The binder covers a mostly helical patch on the thiosulfate sulfurtransferase GlpE from Eubacteriales, where nonpolar side chains lie among polar and charged ones, with loops along one edge. It is a 94-residue minibinder that meets this surface with its second and third helices. Every structure and outcome here comes from computation, and no affinity has been measured.

Target sequence: MSITSLNSNTVKLMIEENQFDLIIDLRTEDNYEKGHLQGAINIPINQIPDKIDFLNSYKDKKILLYCGIGSQSKSACKVLALNGFEYLYSLYKGIKDYKYSLEY

Starting binder: DEEEEEEEEEEEEEEDDEEDIFKRIEFLLDKMFDLLKIFKDRGDEEQQDPAERLLFYMIGEIDEADDVEQYRKLYKALRKFVKKARKVLEESQQ

Computed backbone of the complex, before any changes:
Amino acid sequence: MSITSLNSNTVKLMIEENQFDLIIDLRTEDNYEKGHLQGAINIPINQIPDKIDFLNSYKDKKILLYCGIGSQSKSACKVLALNGFEYLYSLYKGIKDYKYSLEY
Amino acid sequence: DEEEEEEEEEEEEEEDDEEDIFKRIEFLLDKMFDLLKIFKDRGDEEQQDPAERLLFYMIGEIDEADDVEQYRKLYKALRKFVKKARKVLEESQQ
Repeated sequence: MSITSLNSNTVKLMIEENQFDLIIDLRTEDNYEKGHLQGAINIPINQIPDKIDFLNSYKDKKILLYCGIGSQSKSACKVLALNGFEYLYSLYKGIKDYKYSLEY
Repeated sequence: DEEEEEEEEEEEEEEDDEEDIFKRIEFLLDKMFDLLKIFKDRGDEEQQDPAERLLFYMIGEIDEADDVEQYRKLYKALRKFVKKARKVLEESQQ
């Protein structure tokens, strides 16, 4: 199992190449609606435990988690790794430092 | 009748600046990860769920905290949980 912190450019390229099986925006619904990474779904971080059955189907898949500044997503990856998730990625410095097109 | 938890909180230094309290929170988060791993290795699902929920809650609240007093509240809550989790672990050992 691995946790990899990716910079903004690498995340953009991997999204364009469809390399993530799941992209999770850990921010609030309000922030998600104001702009999120292309293809991201919103699971506010405090709701992750409630979505564990859904997430368990992705344990062997590539999952990108991101938040506003990067610290939450890195920590969330650690907890998921303890739950047997194998390929975890976080966006370094979060979406605030992401310089590319967002989805609405 | 039992007042064990409250006496232990009064020994903490509460006048640390924001940087010091953040380092203390990080230390306790690392302890929480260690405890969660122990509970998972033992198959103790009764302790796993509250620990995971608290971890996700704390991670979220740290990002939303605006000042030192909010960080102090989070630190105190985290410390209480870590102490309780350690007591549960000690009581279950032979």

Each trial is compared with the baseline, meaning the best design so far.

Trial 1 is F to I at position 33, in helix 2, where the phenylalanine rests against the target's K78 and V79. Computed binding goes up sharply, and this becomes the baseline. Isoleucine keeps both partners, while new contacts appear along helix 3: binder E52 with target V79, F56 with L80, and I62 with Q72. The smaller hydrophobic side chain probably lets both helices settle more snugly.

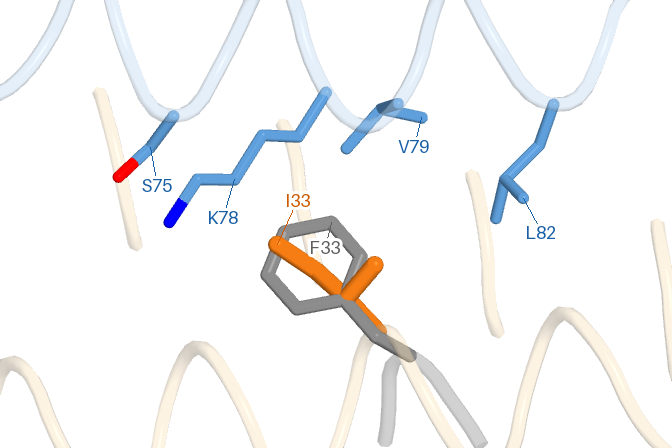
F to I at position 33 beside target K78 and V79, with the old side chain in gray, the new one in orange and target residues in blue. Here and below, any dashes link polar atoms that lie close in one sampled model; the text follows the consensus of the predictions, so the two can differ.

Trial 2 combines D to E at position 30, E to D at position 52 and D to N at position 63. On the target, D30 forms a salt bridge with K78, E52 touches V79 and hydrogen bonds to N83, and D63 lies against Q72. The variant comes out far behind in the prediction. E30 keeps the salt bridge and N63 adds a hydrogen bond to Q72, but the shorter D52 hardly reaches either partner. That lost reach may matter, though the three effects cannot be separated.

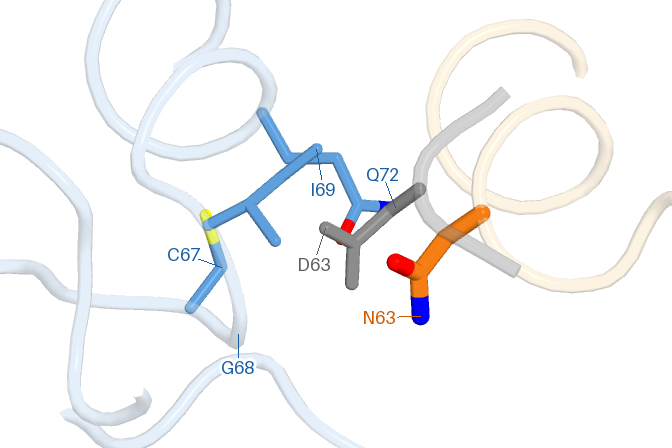
D to N at position 63, with target C67, G68, I69 and Q72.

Trial 3 makes the mutation L to I at position 36, a helix 2 residue that leans on target L82. This is predicted to diminish binding. Isoleucine still meets L82, but binder K40 loses its hydrogen bond to target N83, and binder F56 loses target L80. Branching closer to the backbone may shift how the helices sit.

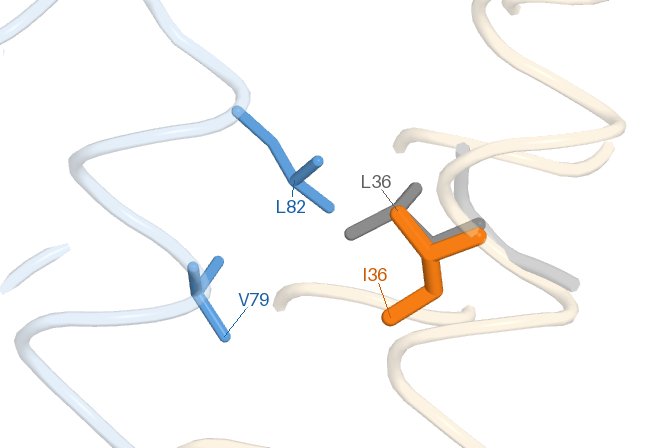
L to I at position 36, near target V79 and L82.

Trial 4 brings together F to H at position 22, R to Q at position 53 and D to L at position 63. F22 contacts target S71, R53 lies along target P49 and pairs with D50, and D63 meets target Q72. The result is expected to be a weaker binder. Neither H22 nor Q53 holds a lasting contact, while L63 touches C67 and Q72. The missing salt bridge is one plausible cost among several.

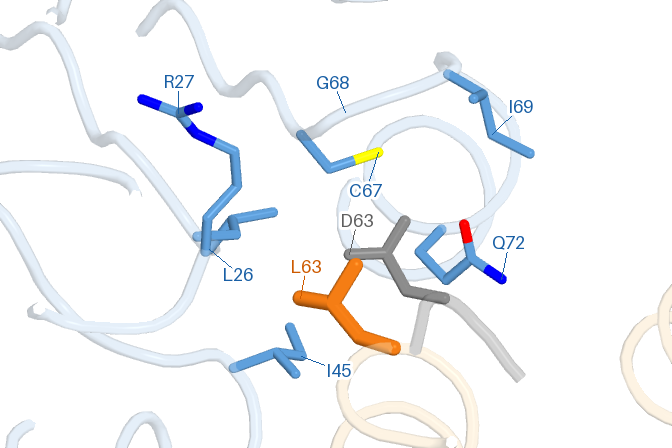
D to L at position 63, with target residues including I45, C67 and Q72.

Trial 5 tries E to P at position 52, the helix 3 glutamate that reaches target V79 and N83. Computed binding drops steeply. The binder can no longer be placed reliably, so there are no new contacts to interpret. Proline lacks a backbone NH and restricts backbone geometry, which may disturb the helix here.

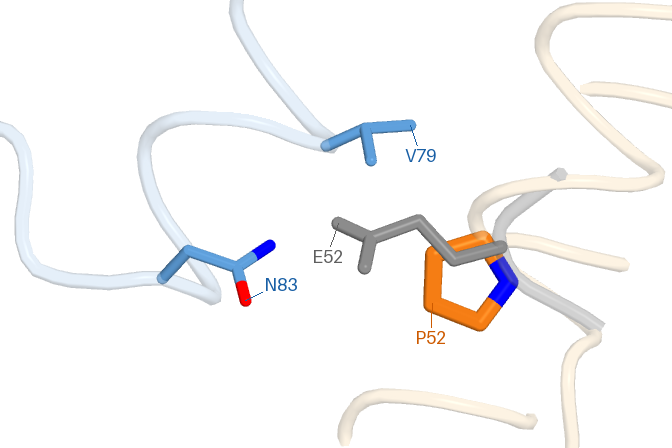
E to P at position 52, beside target V79 and N83.

Trial 6 is I to R at position 33, where isoleucine sits against target K78 and V79. The mutant comes out behind in the prediction. Arginine touches both residues but brings its positive charge close to K78, and the salt bridge from binder D30 disappears. Binder E52 and I62 also lose packing, although the G60 backbone gains a hydrogen bond to target Q72. Charge repulsion is a likely explanation.

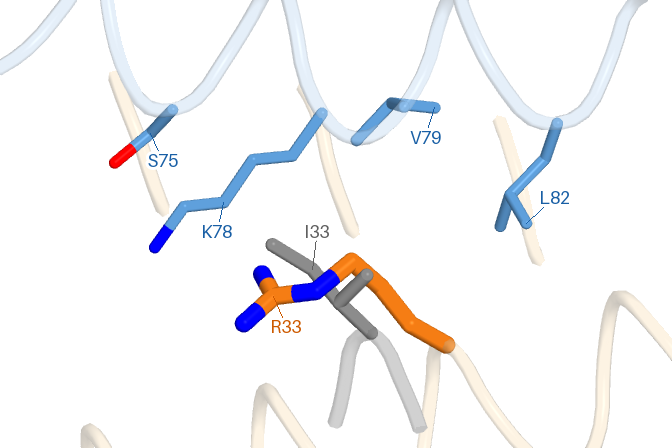
I to R at position 33, near target K78 and V79.

Trial 7 changes R to L at position 53, whose arginine contacts target P49 and D50. Computed binding goes down. Leucine preserves the P49 contact but cannot form the salt bridge to D50, and binder F56 slips away from target L80. Hydrophobic contact alone seems insufficient here, consistent with the glutamine tried in trial 4.

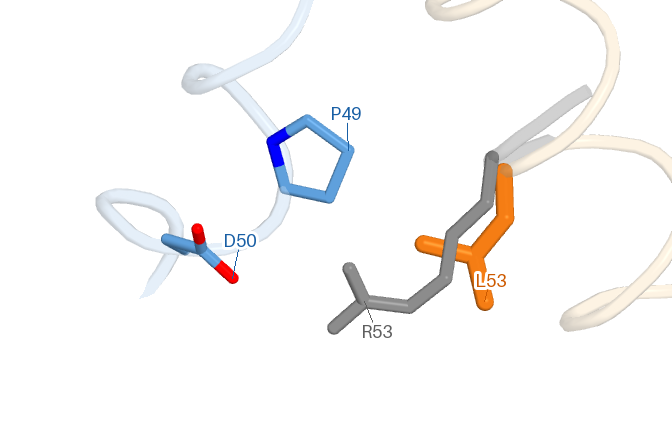
R to L at position 53, with target P49 and D50.

Trial 8 tests D to Y at position 63, in helix 3, where aspartate touches target Q72. The design is expected to be a weaker binder. Tyrosine spreads over target I69, S71 and Q72 and hydrogen bonds to S71. The binder's G60 backbone also bonds to Q72, while I62 loses its contact there. These largely added contacts do not explain the decline, though losing the negative charge might.

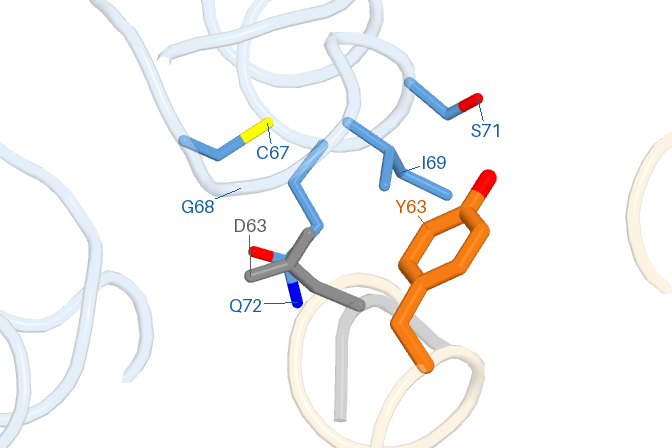
D to Y at position 63, near target I69, S71 and Q72.

Trial 9 joins K to R at position 40, E to D at position 52 and D to Y at position 63. On the target, K40 touches L82 and hydrogen bonds to N83, E52 meets V79 and N83, and D63 meets Q72. Together they are predicted to diminish binding. R40 redirects its hydrogen bond to the L82 backbone, D52 keeps only N83, and Y63 lies against S71 and Q72, which binder I62 again leaves. The tyrosine is unfavorable alone, so the other two need not be responsible.

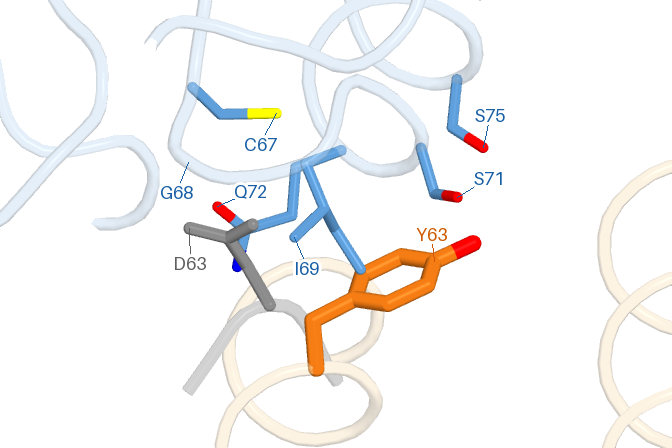
D to Y at position 63, with target residues including S71, Q72 and S75.

Trial 10 is L to Y at position 36, the leucine next to target L82. It falls behind the baseline in the prediction. Tyrosine contacts V79 as well as L82 and hydrogen bonds to N83, which binder K40 now also leans against. However, binder E52 loses target V79 and binder I62 loses target Q72. The ring may gain its local contacts at the expense of the fit of helix 3.

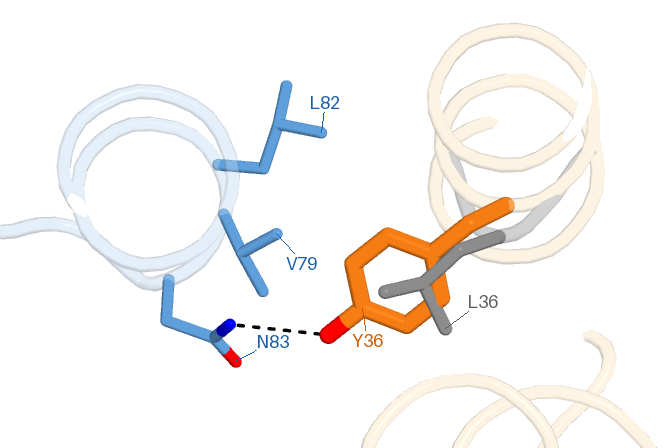
L to Y at position 36, beside target V79, L82 and N83.

Trial 11 combines L to F at position 36, E to Q at position 52 and E to I at position 64. On the target, L36 touches L82, E52 meets V79 and N83, and E64 only grazes T28. Predicted binding decreases. F36 reaches V79 and L82, Q52 keeps the N83 bond but trades V79 for the target's own I52, and I64 makes no stable contact. Binder I62 loses Q72, echoing the other aromatic tried at 36, but no single mutation can be blamed.

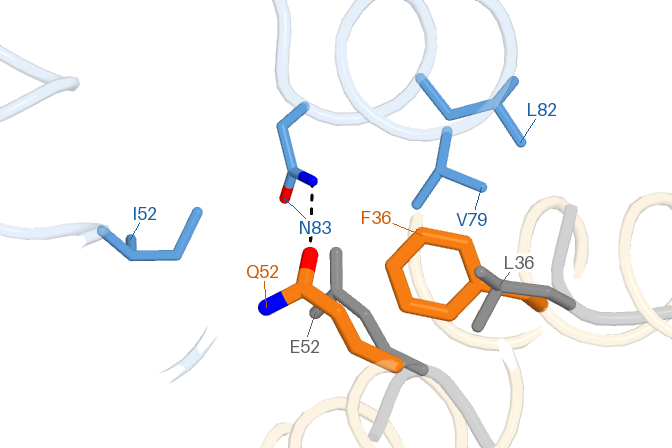
E to Q at position 52 and L to F at position 36, with target I52, V79, L82 and N83.

Trial 12 makes the mutation I to S at position 62, a helix 3 residue resting on target Q72. A weaker binder is expected. Serine scarcely reaches Q72, and binder F56 loses target L80. The backbones of binder I59 and G60 gain hydrogen bonds to Q72, but these apparently do not make up for the lost packing.

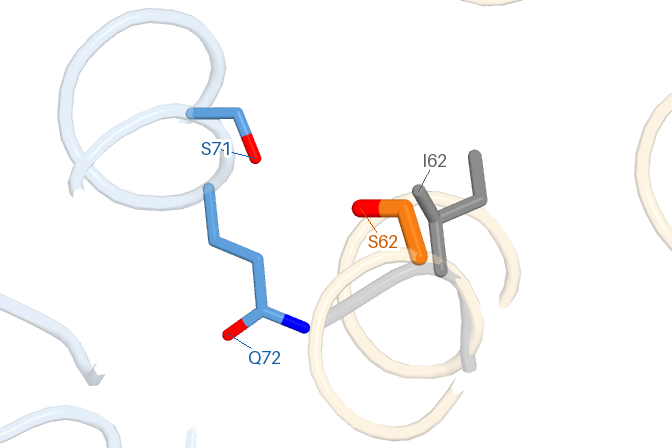
I to S at position 62, near target S71 and Q72.

Trial 13 tries E to W at position 52, again replacing the glutamate that contacts target V79 and N83. This is predicted to diminish binding severely. No trustworthy arrangement of the complex emerges. The large, rigid indole may simply not fit between the binder and this part of the target.

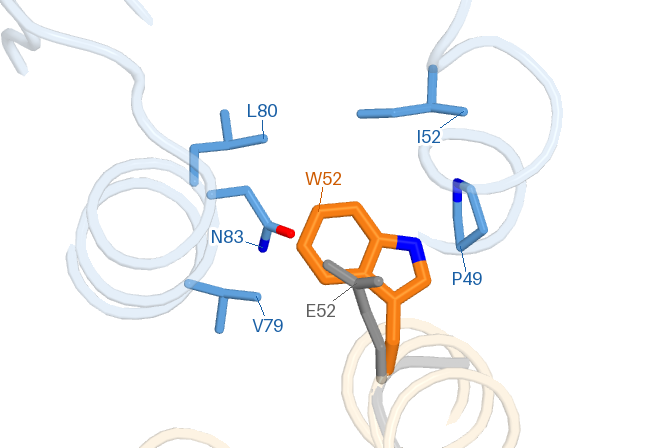
E to W at position 52, with target P49, I52, V79, L80 and N83.

Trial 14 groups K to Y at position 37, I to Q at position 62 and D to T at position 63. K37 lies against target L82, and both I62 and D63 touch target Q72. Computed binding goes down by a wide margin. Y37 keeps L82, Q62 moves to S71 with a backbone hydrogen bond to Q72, and T63 merely brushes I69. Binder G60 gains a backbone bond to Q72 and E64 reaches I69. Removing both side chains' packing against Q72 is a possible cause, though it is not isolated.

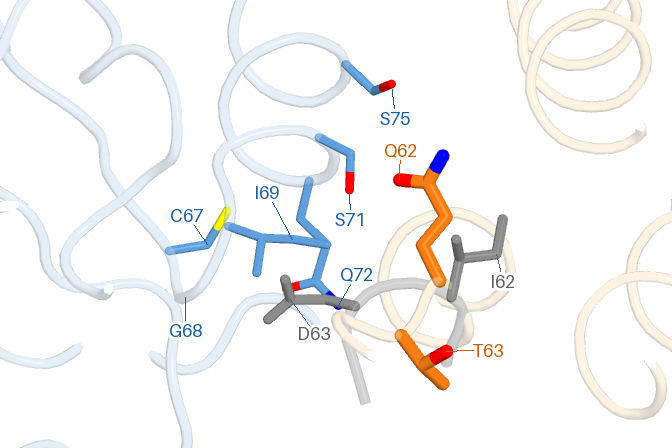
I to Q at position 62 and D to T at position 63, near target I69, S71 and Q72.

Trial 15 is I to A at position 33, replacing the side chain that covers target K78 and V79. The design comes out well behind in the prediction, and its position on the target becomes uncertain. A methyl group is probably too small to fill this space. Together with phenylalanine and arginine, this suggests a preference for a medium-sized nonpolar residue.

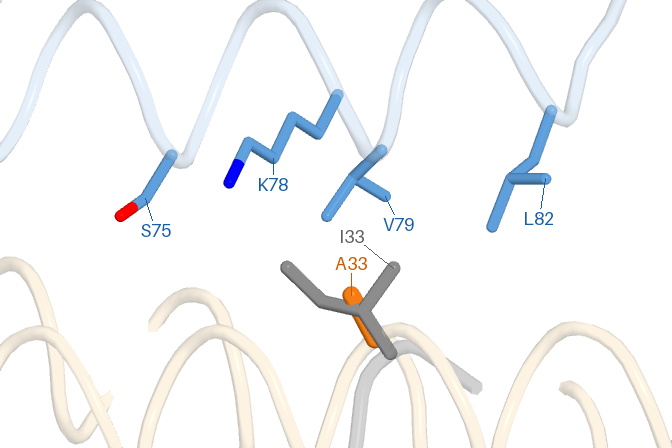
I to A at position 33, beside target K78 and V79.

Trial 16 changes D to E at position 63, where aspartate contacts target Q72. The mutation is predicted to boost binding and joins I33 in the baseline. Glutamate touches target I45, C67 and Q72 and hydrogen bonds to the backbone of G68. The extra methylene appears to carry the carboxylate far enough to accept a bond from that loop, something none of the neutral replacements achieves.

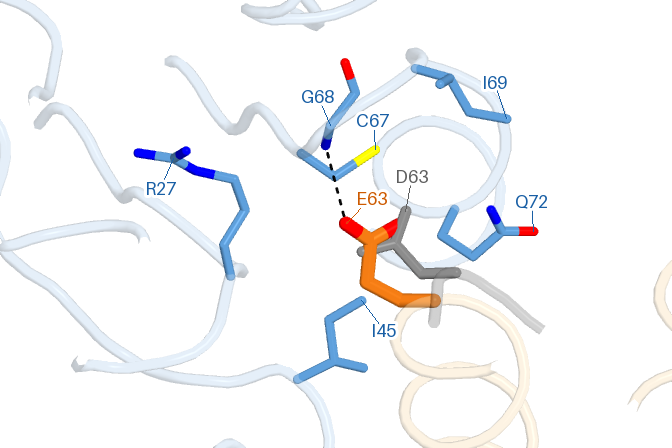
D to E at position 63, with target residues including I45, C67, G68 and Q72.

Trial 17 combines L to Q at position 29, D to L at position 44 and I to A at position 59. L29 in helix 2 just grazes target S75, D44 sits in a loop with no consistent target contact, and I59 in helix 3 meets target I45, Q72 and S75. Computed binding goes up, and all three are carried forward. Q29 hydrogen bonds to Q72, L44 remains off the interface, and A59 keeps I45 and Q72. Binder E63 gives up those two contacts but retains C67 and G68. The new hydrogen bond or reduced crowding at 59 could help, but the credit belongs to the set.

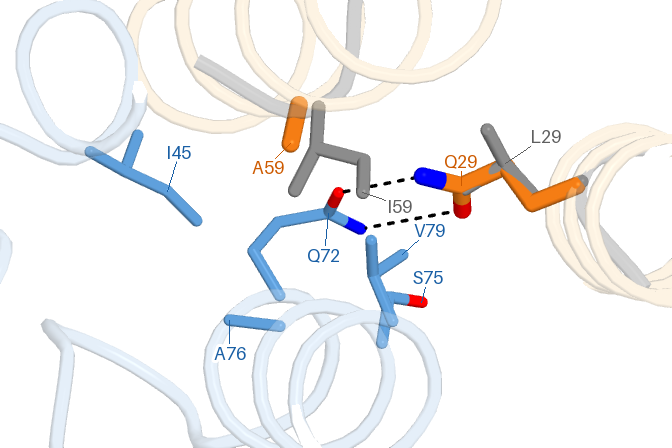
I to A at position 59 and L to Q at position 29, near target I45, Q72 and S75.

Trial 18 tests M in the E52 spot, that is, E to M at position 52, where the partners are target V79 and N83. Predicted binding is essentially unchanged, and the baseline keeps glutamate. Methionine leaves both partners and settles against target P49. The N83 hydrogen bond therefore seems replaceable, at least by a flexible side chain that finds other packing.

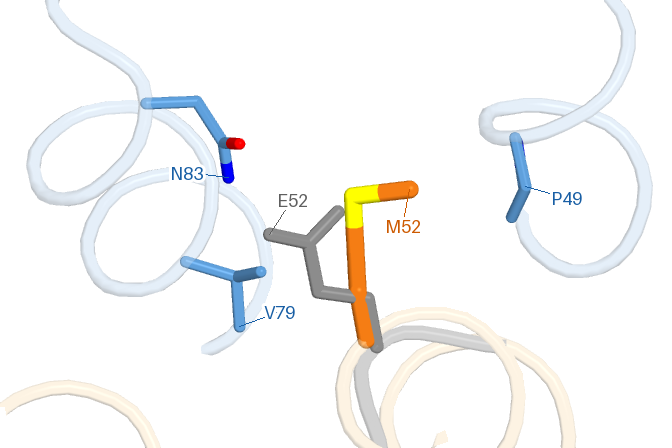
E to M at position 52, with target P49, V79 and N83.

Trial 19 combines Q to A at position 29, F to I at position 56 and Y to D at position 57. On the target, Q29 hydrogen bonds to Q72, F56 sits among I48, P49, A76, V79 and L80, and Y57 lightly touches N46. This is expected to be a much weaker binder, and the model finds no dependable placement for it. Removing the ring from that hydrophobic pocket is a natural suspect, but the other mutations could contribute.

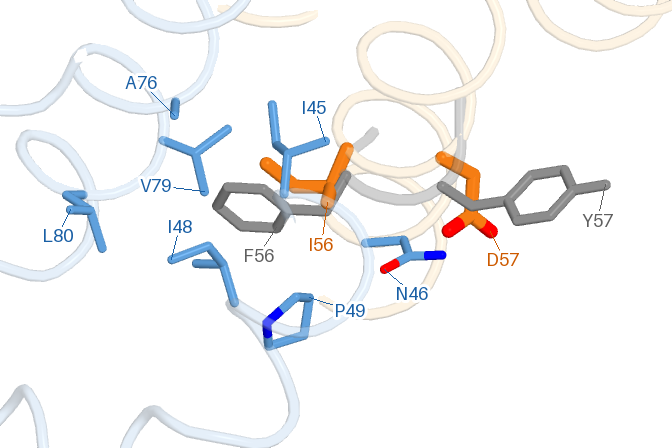
F to I at position 56 and Y to D at position 57, with target residues including N46, I48, P49, V79 and L80.

The best design overall is the one from trial 17. It carries L to Q at position 29, F to I at position 33, D to L at position 44, I to A at position 59 and D to E at position 63. It comes out far ahead of the start in the prediction, with a confidently modelled interface.

Final binder: DEEEEEEEEEEEEEEDDEEDIFKRIEFLQDKMIDLLKIFKDRGLEEQQDPAERLLFYMAGEIEEADDVEQYRKLYKALRKFVKKARKVLEESQQ

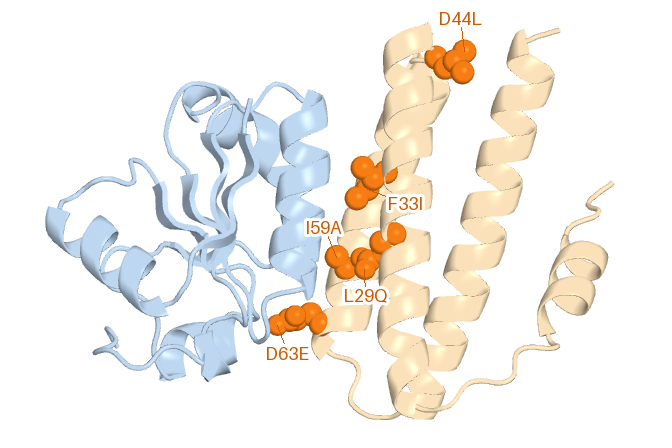
The whole final complex, with the target in pale blue, the binder in pale orange and the side chains that differ from the start as orange spheres.

The predictions favor a closely fitted hydrophobic center on this target. That means isoleucine at binder position 33 against target K78 and V79, and leucine at 36 against L82. Binder L55 rests on V79 and F56 fills the pocket between I48, P49, A76, V79 and L80, although neither is tested alone. Isoleucine at 62 is preferred against target Q72, and alanine at 59 with glutamine at 29 does well as part of a combination.

Around that center, the predictions favor polar side chains with suitable charge and reach: glutamate at 63 for the target's G68 backbone, and arginine at 53 for D50. The best design also keeps binder D30 paired with target K78 and binder K40 bonded to N83. Position 52 accepts a long, flexible glutamate or methionine. The predictions argue against proline or tryptophan there, a positive charge or tiny side chain at 33, isoleucine or an aromatic ring at 36, serine at 62 and tyrosine at 63. Extra contacts from one residue are a poor guide, since several variants gain them and still lose predicted binding.